The target is a NUDIX domain-containing protein from Eilatimonas milleporae: MQTPGLPVSAKALIMTPRGRVLILRKTNGLFDLPGGKLEMGEGVFDALSREVDEETGLRVDMMALVAAGLKRRPGLGPRLVRVYAGRLTGQGDRMDPGQGVRDGGRSGPGAVPAAPRLSSEHDWGAFLTPAAALRLDLAPPYALALARVFRLRIPARARARVHPLL

The starting design is a 76-residue minibinder: GIVFKLPKGMTESEIIRLLIKLAKELKDEPDYDITVVTDEDLGQALDEDPEPGPIDKEKYKKIFKRVLKEVKEESQ

A model of the two together, with the target as the first chain:
């Protein structure tokens, strides 16, 4: 069965050994997970490993689908988003110590000595605790994936954006 | 956004087909993101939601049930 006319993205919820998660921010201010559009003929895990390396310089083991959904885009129609859990296994070809962003309230993850390399599509990235990540204005598939993986409740403010059915 | 809780045992292919059908059924509805989840614990974490705003839950439940049935039948 084809996926006619519906763009598909795969995203990685990357976990460090100490239980932090990588969150990016797009240049338009929206918070994001690493990943991108799938290319024809490409397996999802291969695509995610490639996109994560290109965007962050990190190496990951991809594991399982933890959430999926439709991200509605004004004027562009919906995009299918699939979120996979992954574990950080190493660094890519280069780390730039002192590059990247650690905001003042989130400077304490401690598990990663250098910030990830960022592509031109993102202007900020950090390894956050899952609780801190859930306080960000994440799209619902990302928030729900994070809450599932870490067995957390979504904060009341974020839950106001969600209508659970069935 | 809207969150649907999936029955256990759905394959990734079935989930993708479900979302494609939902996108078509819901194209004229407000621009809520849609998320589907299979984790029963996550569903319990959401049961205590404050009211996120008015939504006709019965309409969306009917749409979801019909679309889910179609996906399951196509997977046979």
């Amino acid at each position: 069965m084809q996926t006619p006319g519906l763009p598909v993205s795969a995203k990685a919820l990357i976990m460090t050994p100490r239980g932090r998660v990588l969150i990016l921010r797009k240049t338009n201010g929206l918070f994001d997970l690493p990943g991108g559009k799938l290319e024809m003929g490409e397996g999802v895990f291969d695509a995610l490993s490639r996109e994560v390396d290109e965007e962050t310089g990190l190496r990951v083991d991809m594991m399982a689908l933890v959430a999926a959904g439709l991200k509605r885009r004004p004027g562009l129609g919906p995009r299918l988003v699939r979120v996979y859990a992954g574990r950080l296994t190493g660094q890519g070809d280069r780390m730039d110590p002192g590059q990247g962003v650690r905001d003042g309230g989130r400077s304490g993850p401690g598990a990663v000595p250098a910030a990830p390399r960022l592509s031109s599509e993102h202007d900020w990235g950090a390894f956050l605790t899952p609780a801190a990540a859930l306080r960000l204005d994440l799209a619902p598939p990302y928030a729900l994936a994070l809450a599932r993986v870490f067995r957390l409740r979504i904060p009341a403010r974020a839950r106001a954006r969600v209508h659970p059915l069935l | 956004g809207i969150v649907f809780k999936l029955p256990k045992g759905m394959t990734e292919s079935e989930i993708i087909r479900l979302l494609i059908k939902l996108a078509k059924e819901l194209k004229d509805e407000p621009d809520y993101d849609i998320t589907v989840v299979t984790d029963e614990d996550l569903g319990q974490a959401l049961d205590e939601d404050p009211e996120p705003g008015p939504i006709d839950k019965e309409k969306y439940k009917k749409i979801f049930k019909r679309v889910l049935k179609e996906v399951k039948e196509e997977s046979q």

The binder's first strand pairs with the target's R161 to L165, and its second with the target's A68 to L70. Its first helix lies across target L70, L80 and R82, and its second beside target L144, R148 and R153. All structures and outcomes here come from computation, with nothing measured experimentally. Each step edits the working design, the best so far.

Problem: Step 1 changes G to P at position 1, whose backbone pairs with target R161 and H163, and D to P at position 33, a loop residue touching target K71 and R72. Is the variant predicted to bind less well than the start?

Solution: Yes, less well, and it cannot be placed confidently. Proline restricts the backbone, which may disturb strand pairing or the loop.

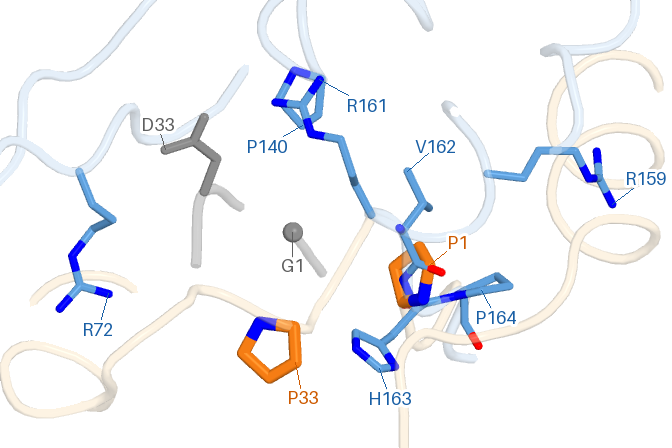
G to P at position 1 and D to P at position 33 near target R72, R161 and H163, with old side chains gray, new ones orange and target residues blue. Throughout, dashed lines are the polar contacts of just the one model drawn; some don't hold up in repeat predictions, and the text doesn't count them.

Problem: Step 2 changes E to I at position 12, which bonds to target R82 and Y84, and A to W at position 45, against target R153. Does this reduce predicted affinity?

Solution: Yes, it does, leaving no reliable pose. A lost salt bridge or tryptophan's bulk could be responsible.

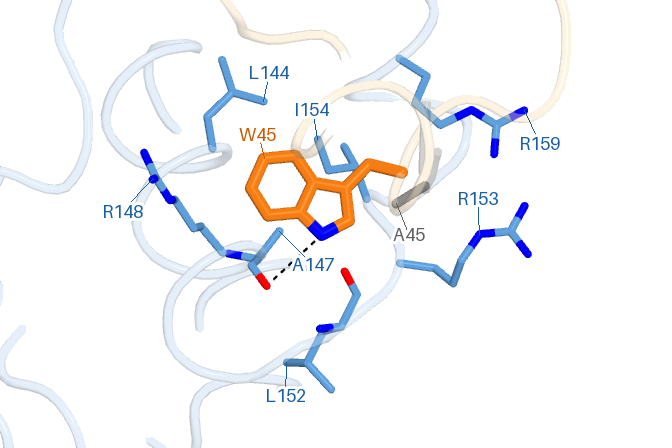
A to W at position 45 near target L152, R153 and I154.

Problem: Step 3 changes E to D at position 12, the partner of target R82, and D to K at position 33, beside target K71 and R72. Before ordering it, should I expect better or worse binding?

Solution: Worse; predicted binding drops and the pose is uncertain. Aspartate may not reach far enough, while lysine may be repelled by its positive neighbours.

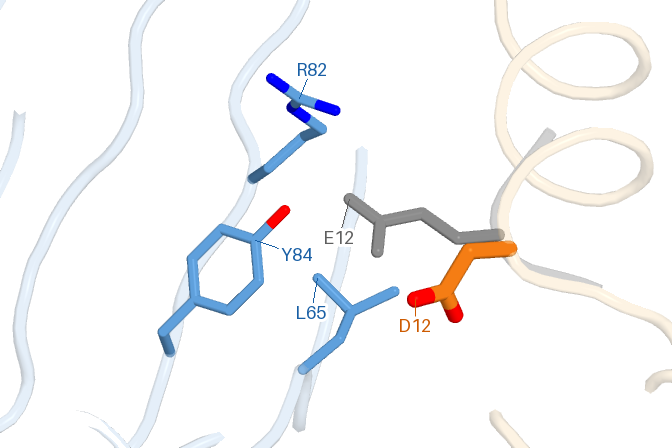
E to D at position 12 near target L65, R82 and Y84.

Problem: Step 4 changes L to Y at position 19, covering target A68 to L70 and L80, and I to N at position 34, paired with target L70. Is it expected to bind less well?

Solution: Yes, and no dependable pose emerges. Polar groups probably suit this hydrophobic patch poorly.

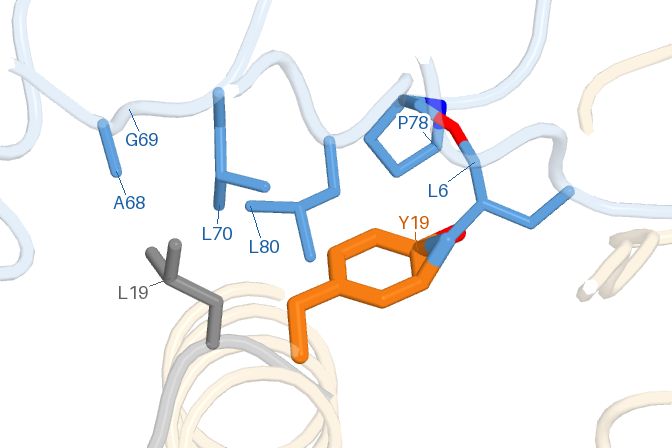
L to Y at position 19 near target A68, L70 and L80.

Problem: Step 5 changes I to F at position 16, against target R82, and L to K at position 26, whose backbone bonds to target R72. Does modelled affinity fall?

Solution: Yes, it falls. The new contacts are uncertain, but the ring may crowd the interface, or lysine may repel the nearby arginine.

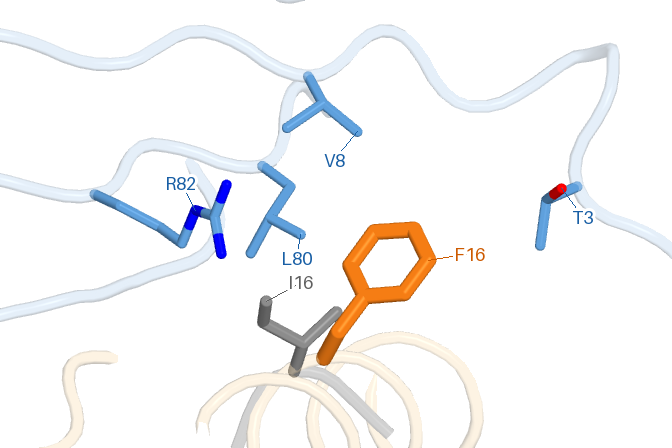
I to F at position 16 near target L80 and R82.

Problem: Step 6 changes I to V at position 20, grazing target L6 and L80; D to S at position 31, salt-bridged to target R72; and L to I at position 42, against target L144, A147 and R148. Is predicted binding better or worse?

Solution: Better, so all three edits enter the working design. V20 rests on target L6, S31 fits against target R72 to P74, and I42 keeps target A147 and R148. The backbone of binder Y32 gains a bond to target R72. The small serine may let the loops settle together, though no edit is tested alone.

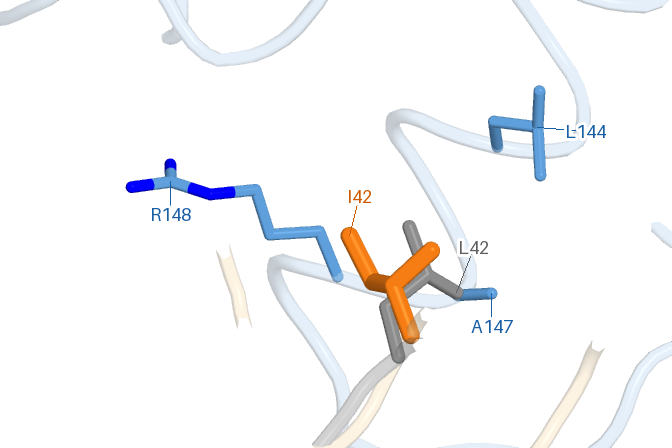
L to I at position 42 near target L144, A147 and R148.

Problem: Step 7 changes I to L at position 16, V to I at position 36 and D to N at position 39, which touch target R82, A68 and R148 respectively. Is it predicted to bind less well than the working design?

Solution: Yes, less well. L16 adds target M1 and L80, but I36 keeps only its backbone pairing, N39 disengages, and several contacts with target R72 disappear. Removing a negative charge beside an arginine may contribute.

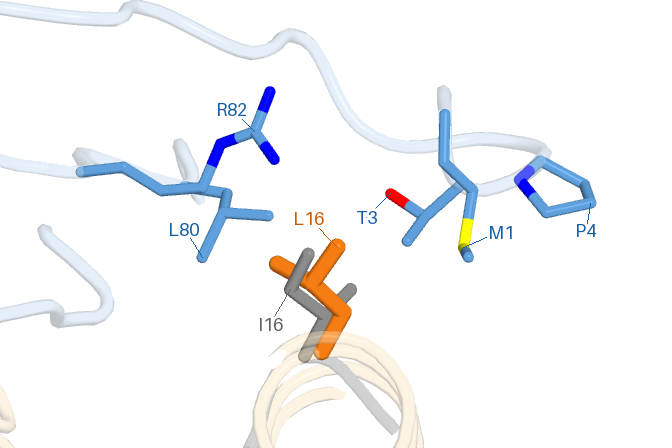
I to L at position 16 near target M1, L80 and R82.

Problem: Step 8 changes V to I at position 37, on the second strand against target L144, and T to S at position 38, hydrogen-bonded to target R148. Does this reduce predicted affinity?

Solution: No, it raises it, and both edits are kept. I37 spans target L144 and R148, and binder D41 forms a salt bridge with that arginine, while binder S38, D39 and I42 loosen their hold on it. Isoleucine's extra carbon plausibly fills space there.

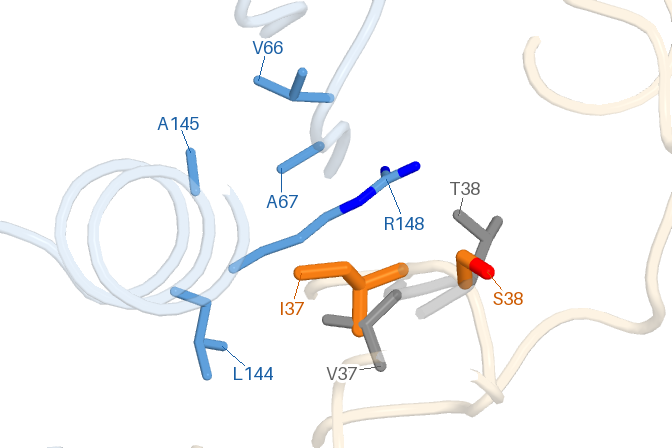
V to I at position 37 and T to S at position 38 near target L144 and R148.

Problem: Step 9 changes I to M at position 2 and K to R at position 5, first-strand residues touching target L165 and L166 respectively. If I order it, should I expect better or worse binding?

Solution: Worse; computed binding drops. Both contacts persist, and R5 adds a bond to the backbone of target L166. Packing lost elsewhere, on target P4, R73 and P78, may outweigh that.

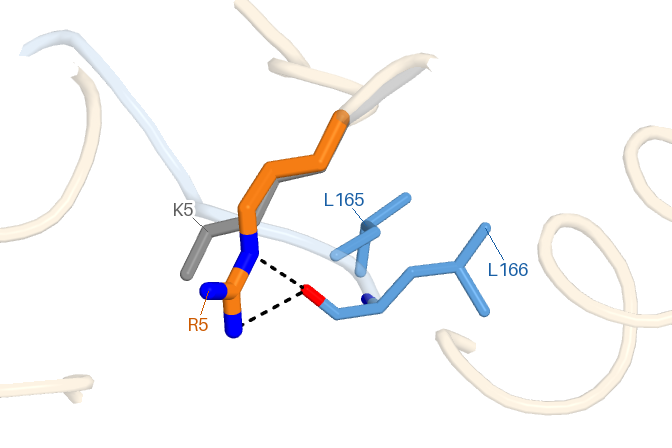
K to R at position 5 near target L165 and L166.

Problem: Step 10 changes A to Q at position 45, whose backbone bonds to target I154, and E to L at position 51, a loop residue without a steady partner. Is it expected to bind less well?

Solution: No, it is predicted to bind better, and both edits carry forward. Q45 hydrogen-bonds to the backbone of target L152 and I154 and lies along R153, while L51 meets target A160 and H163. An amide satisfying exposed backbone and a new hydrophobic contact may both help.

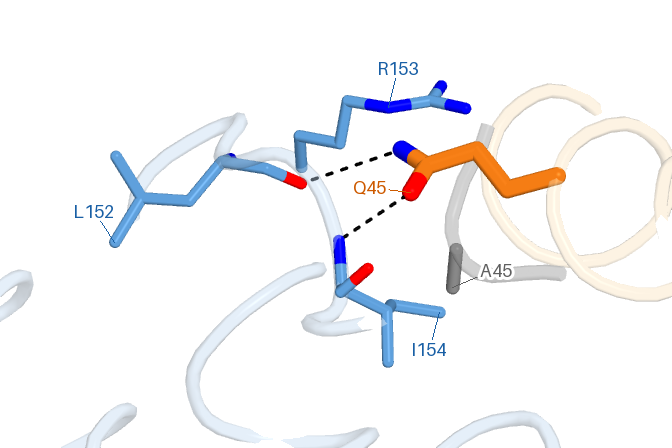
A to Q at position 45 near target L152, R153 and I154.

Problem: Step 11 changes L to M at position 19, over target A68 to L70 and L80, and K to I at position 61, on the third helix against target L165. Does this reduce modelled affinity?

Solution: Yes, greatly. M19 keeps the same partners, but I61 disengages and binder K5 loses target L165 and L166. Loosening at the target's tail may matter, though methionine could also fit less snugly.

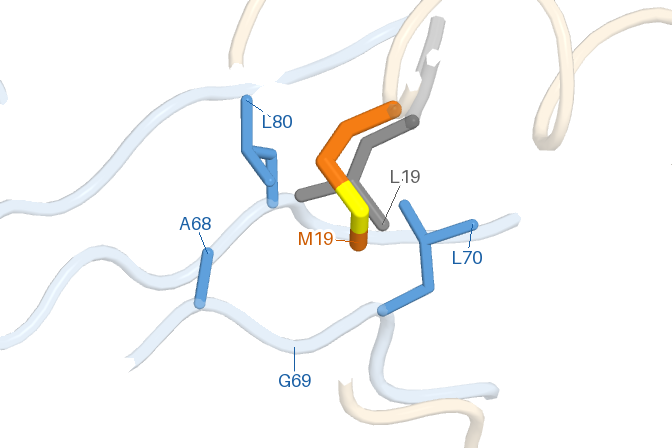
L to M at position 19 near target A68, G69, L70 and L80.

Problem: Step 12 changes F to I at position 4, against target L165, and L to W at position 19, over the patch around target G69. Is predicted binding better or worse?

Solution: Far worse, with no trustworthy pose. Tryptophan may be too large here; every replacement tried for L19 accompanies a loss, though always alongside another edit.

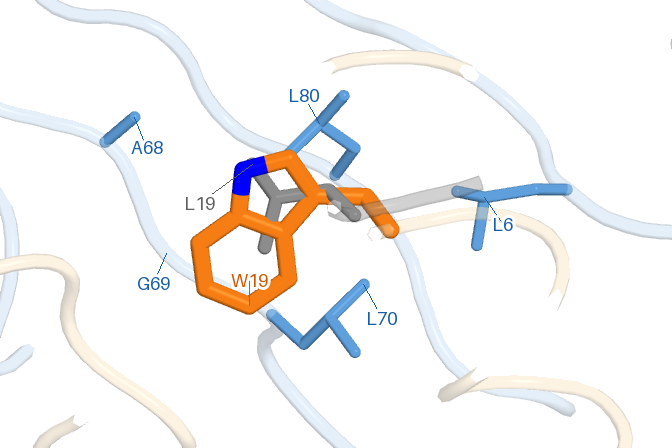
L to W at position 19 near target G69, L70 and L80.

Problem: Step 13 changes L to F at position 26, bonded to target R72; I to W at position 37, against target L144 and R148; and Q to N at position 45, bonded to target L152 and I154. Is it predicted to bind less well?

Solution: Yes, much less well, and its placement is unresolved. The rings may crowd their sites, and asparagine may fall short of the target backbone.

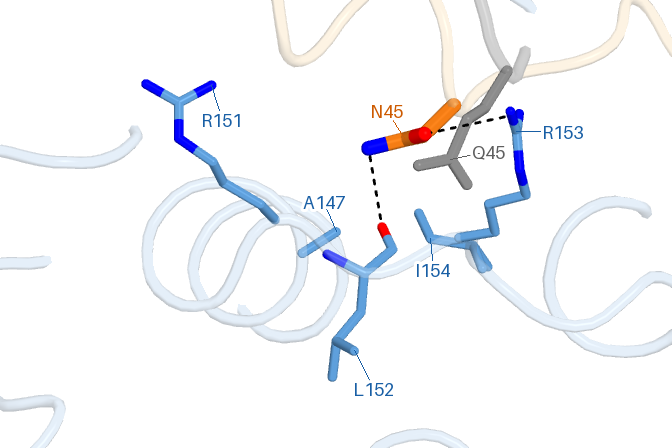
Q to N at position 45 near target L152, R153 and I154.

Problem: Step 14 changes L to A at position 22, grazing target L70; A to L at position 23, against target L70 and P78; and L to N at position 26, bonded to target R72. Does computed affinity fall?

Solution: Yes, sharply, and no clear pose remains. Redistributing bulk along the first helix may spoil its fit or the binder's fold.

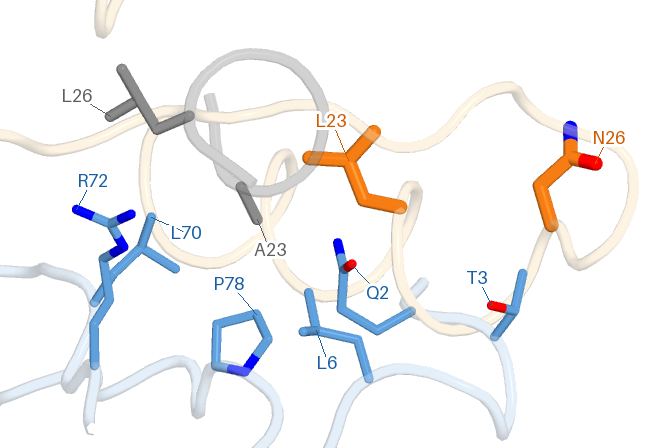
A to L at position 23 and L to N at position 26 near target L70, R72 and P78.

Problem: Step 15 changes V to F at position 3, against target L144 and V162; D to E at position 49, salt-bridged to target R159; and I to M at position 55, against target H163. Is this a better or worse candidate to order?

Solution: Worse; predicted binding drops. F3, E49 and M55 add packing on target P164, R159 and L165 respectively, but binder K5 loses its backbone bond to L165. The larger ring may pry the paired strands apart.

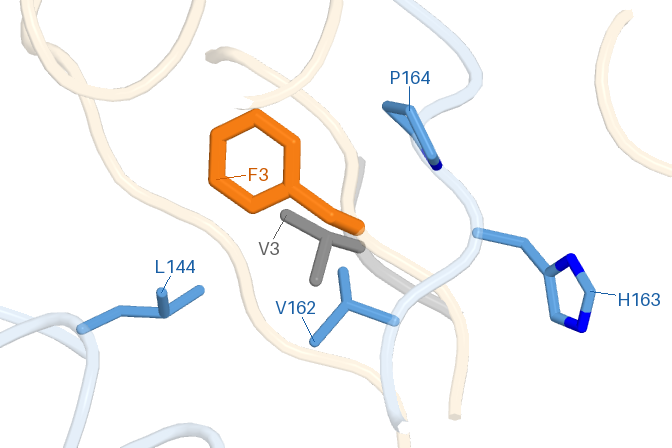
V to F at position 3 near target L144, V162 and P164.

Problem: Step 16 changes L to V at position 26 and D to P at position 33, both bonded to target R72, and D to K at position 41, brushing target R151. Is it expected to bind less well?

Solution: Yes, far less well, without a credible pose. Valine and proline may distort the helix end and loop, while lysine faces an already positive surface.

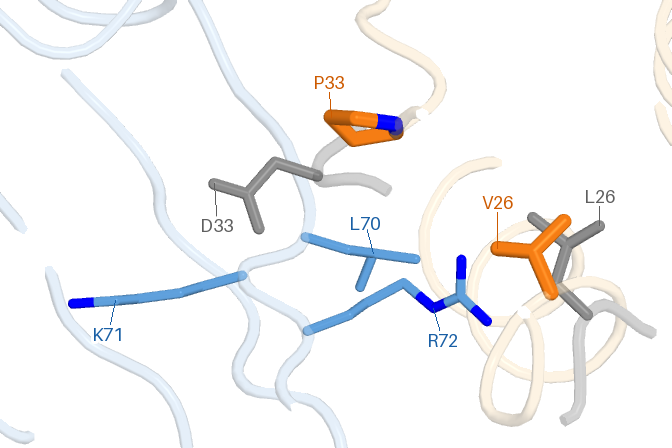
L to V at position 26 and D to P at position 33 near target L70, K71 and R72.

Problem: Step 17 changes I to L at position 2, against target L165; I to H at position 34, paired with target L70; and T to D at position 35, against target P141 and L144. Does this reduce predicted affinity?

Solution: Yes, severely, and the binder cannot be reliably positioned. The second strand's nonpolar surroundings probably disfavor histidine and a charged aspartate.

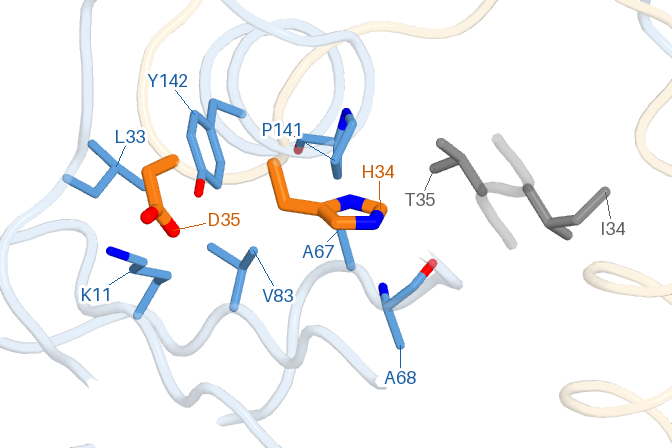
I to H at position 34 and T to D at position 35 near target A68, P141 and Y142.

Problem: Step 18 changes E to R at position 12, bonded to target R82 and Y84, and P to V at position 52, skimming target H163. Should I expect better or worse binding?

Solution: Much worse; modelled binding plunges and the pose is in doubt. Arginine probably repels target R82, consistent with losses whenever E12 is replaced, although it is never edited alone.

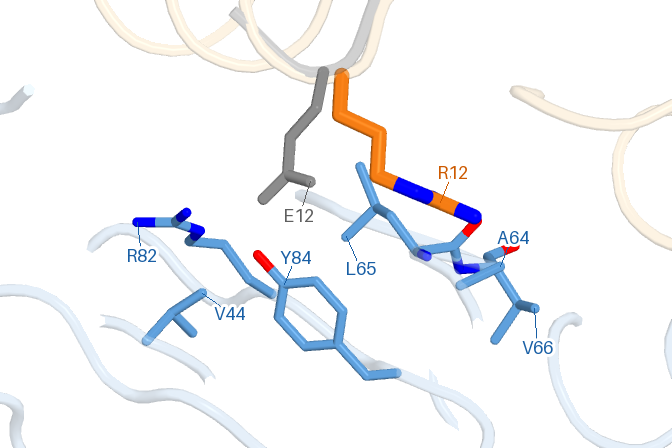
E to R at position 12 near target L65, R82 and Y84.

The best design combines steps 6, 8 and 10 and is predicted to bind far better than the start: GIVFKLPKGMTESEIIRLLVKLAKELKDEPSYDITVISDEDIGQQLDEDPLPGPIDKEKYKKIFKRVLKEVKEESQ

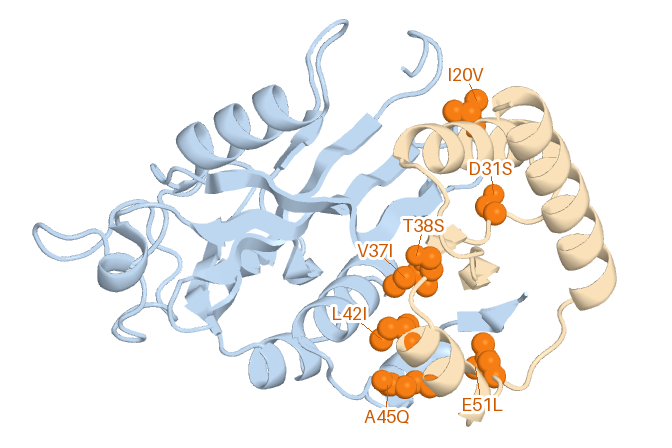
The final complex, with the target pale blue, the binder pale orange and side chains that differ from the start as orange spheres.

The predictions favor a binder that pairs with two target strands: binder positions 1 to 5 along target R161 to L165, and 34 to 36 along target A68 to L70. They favor modest aliphatic side chains at binder V3, I16, L19, V20, A23, I34, I37 and I42, a small serine at 31, and leucine at 51 against target A160 and H163.

The preferred polar contacts are glutamate at 12 for target R82 and Y84, glutamine at 45 for the backbone of target L152 and I154, and acidic residues at 39, 48 and 49 facing the target's arginines. Because edits come in groups, these individual preferences are inferences. The predictions disfavor aromatic replacements at the aliphatic sites, polar residues at 34, proline at 33, new positive charges beside target arginines, and extra packing gained at the cost of strand pairing.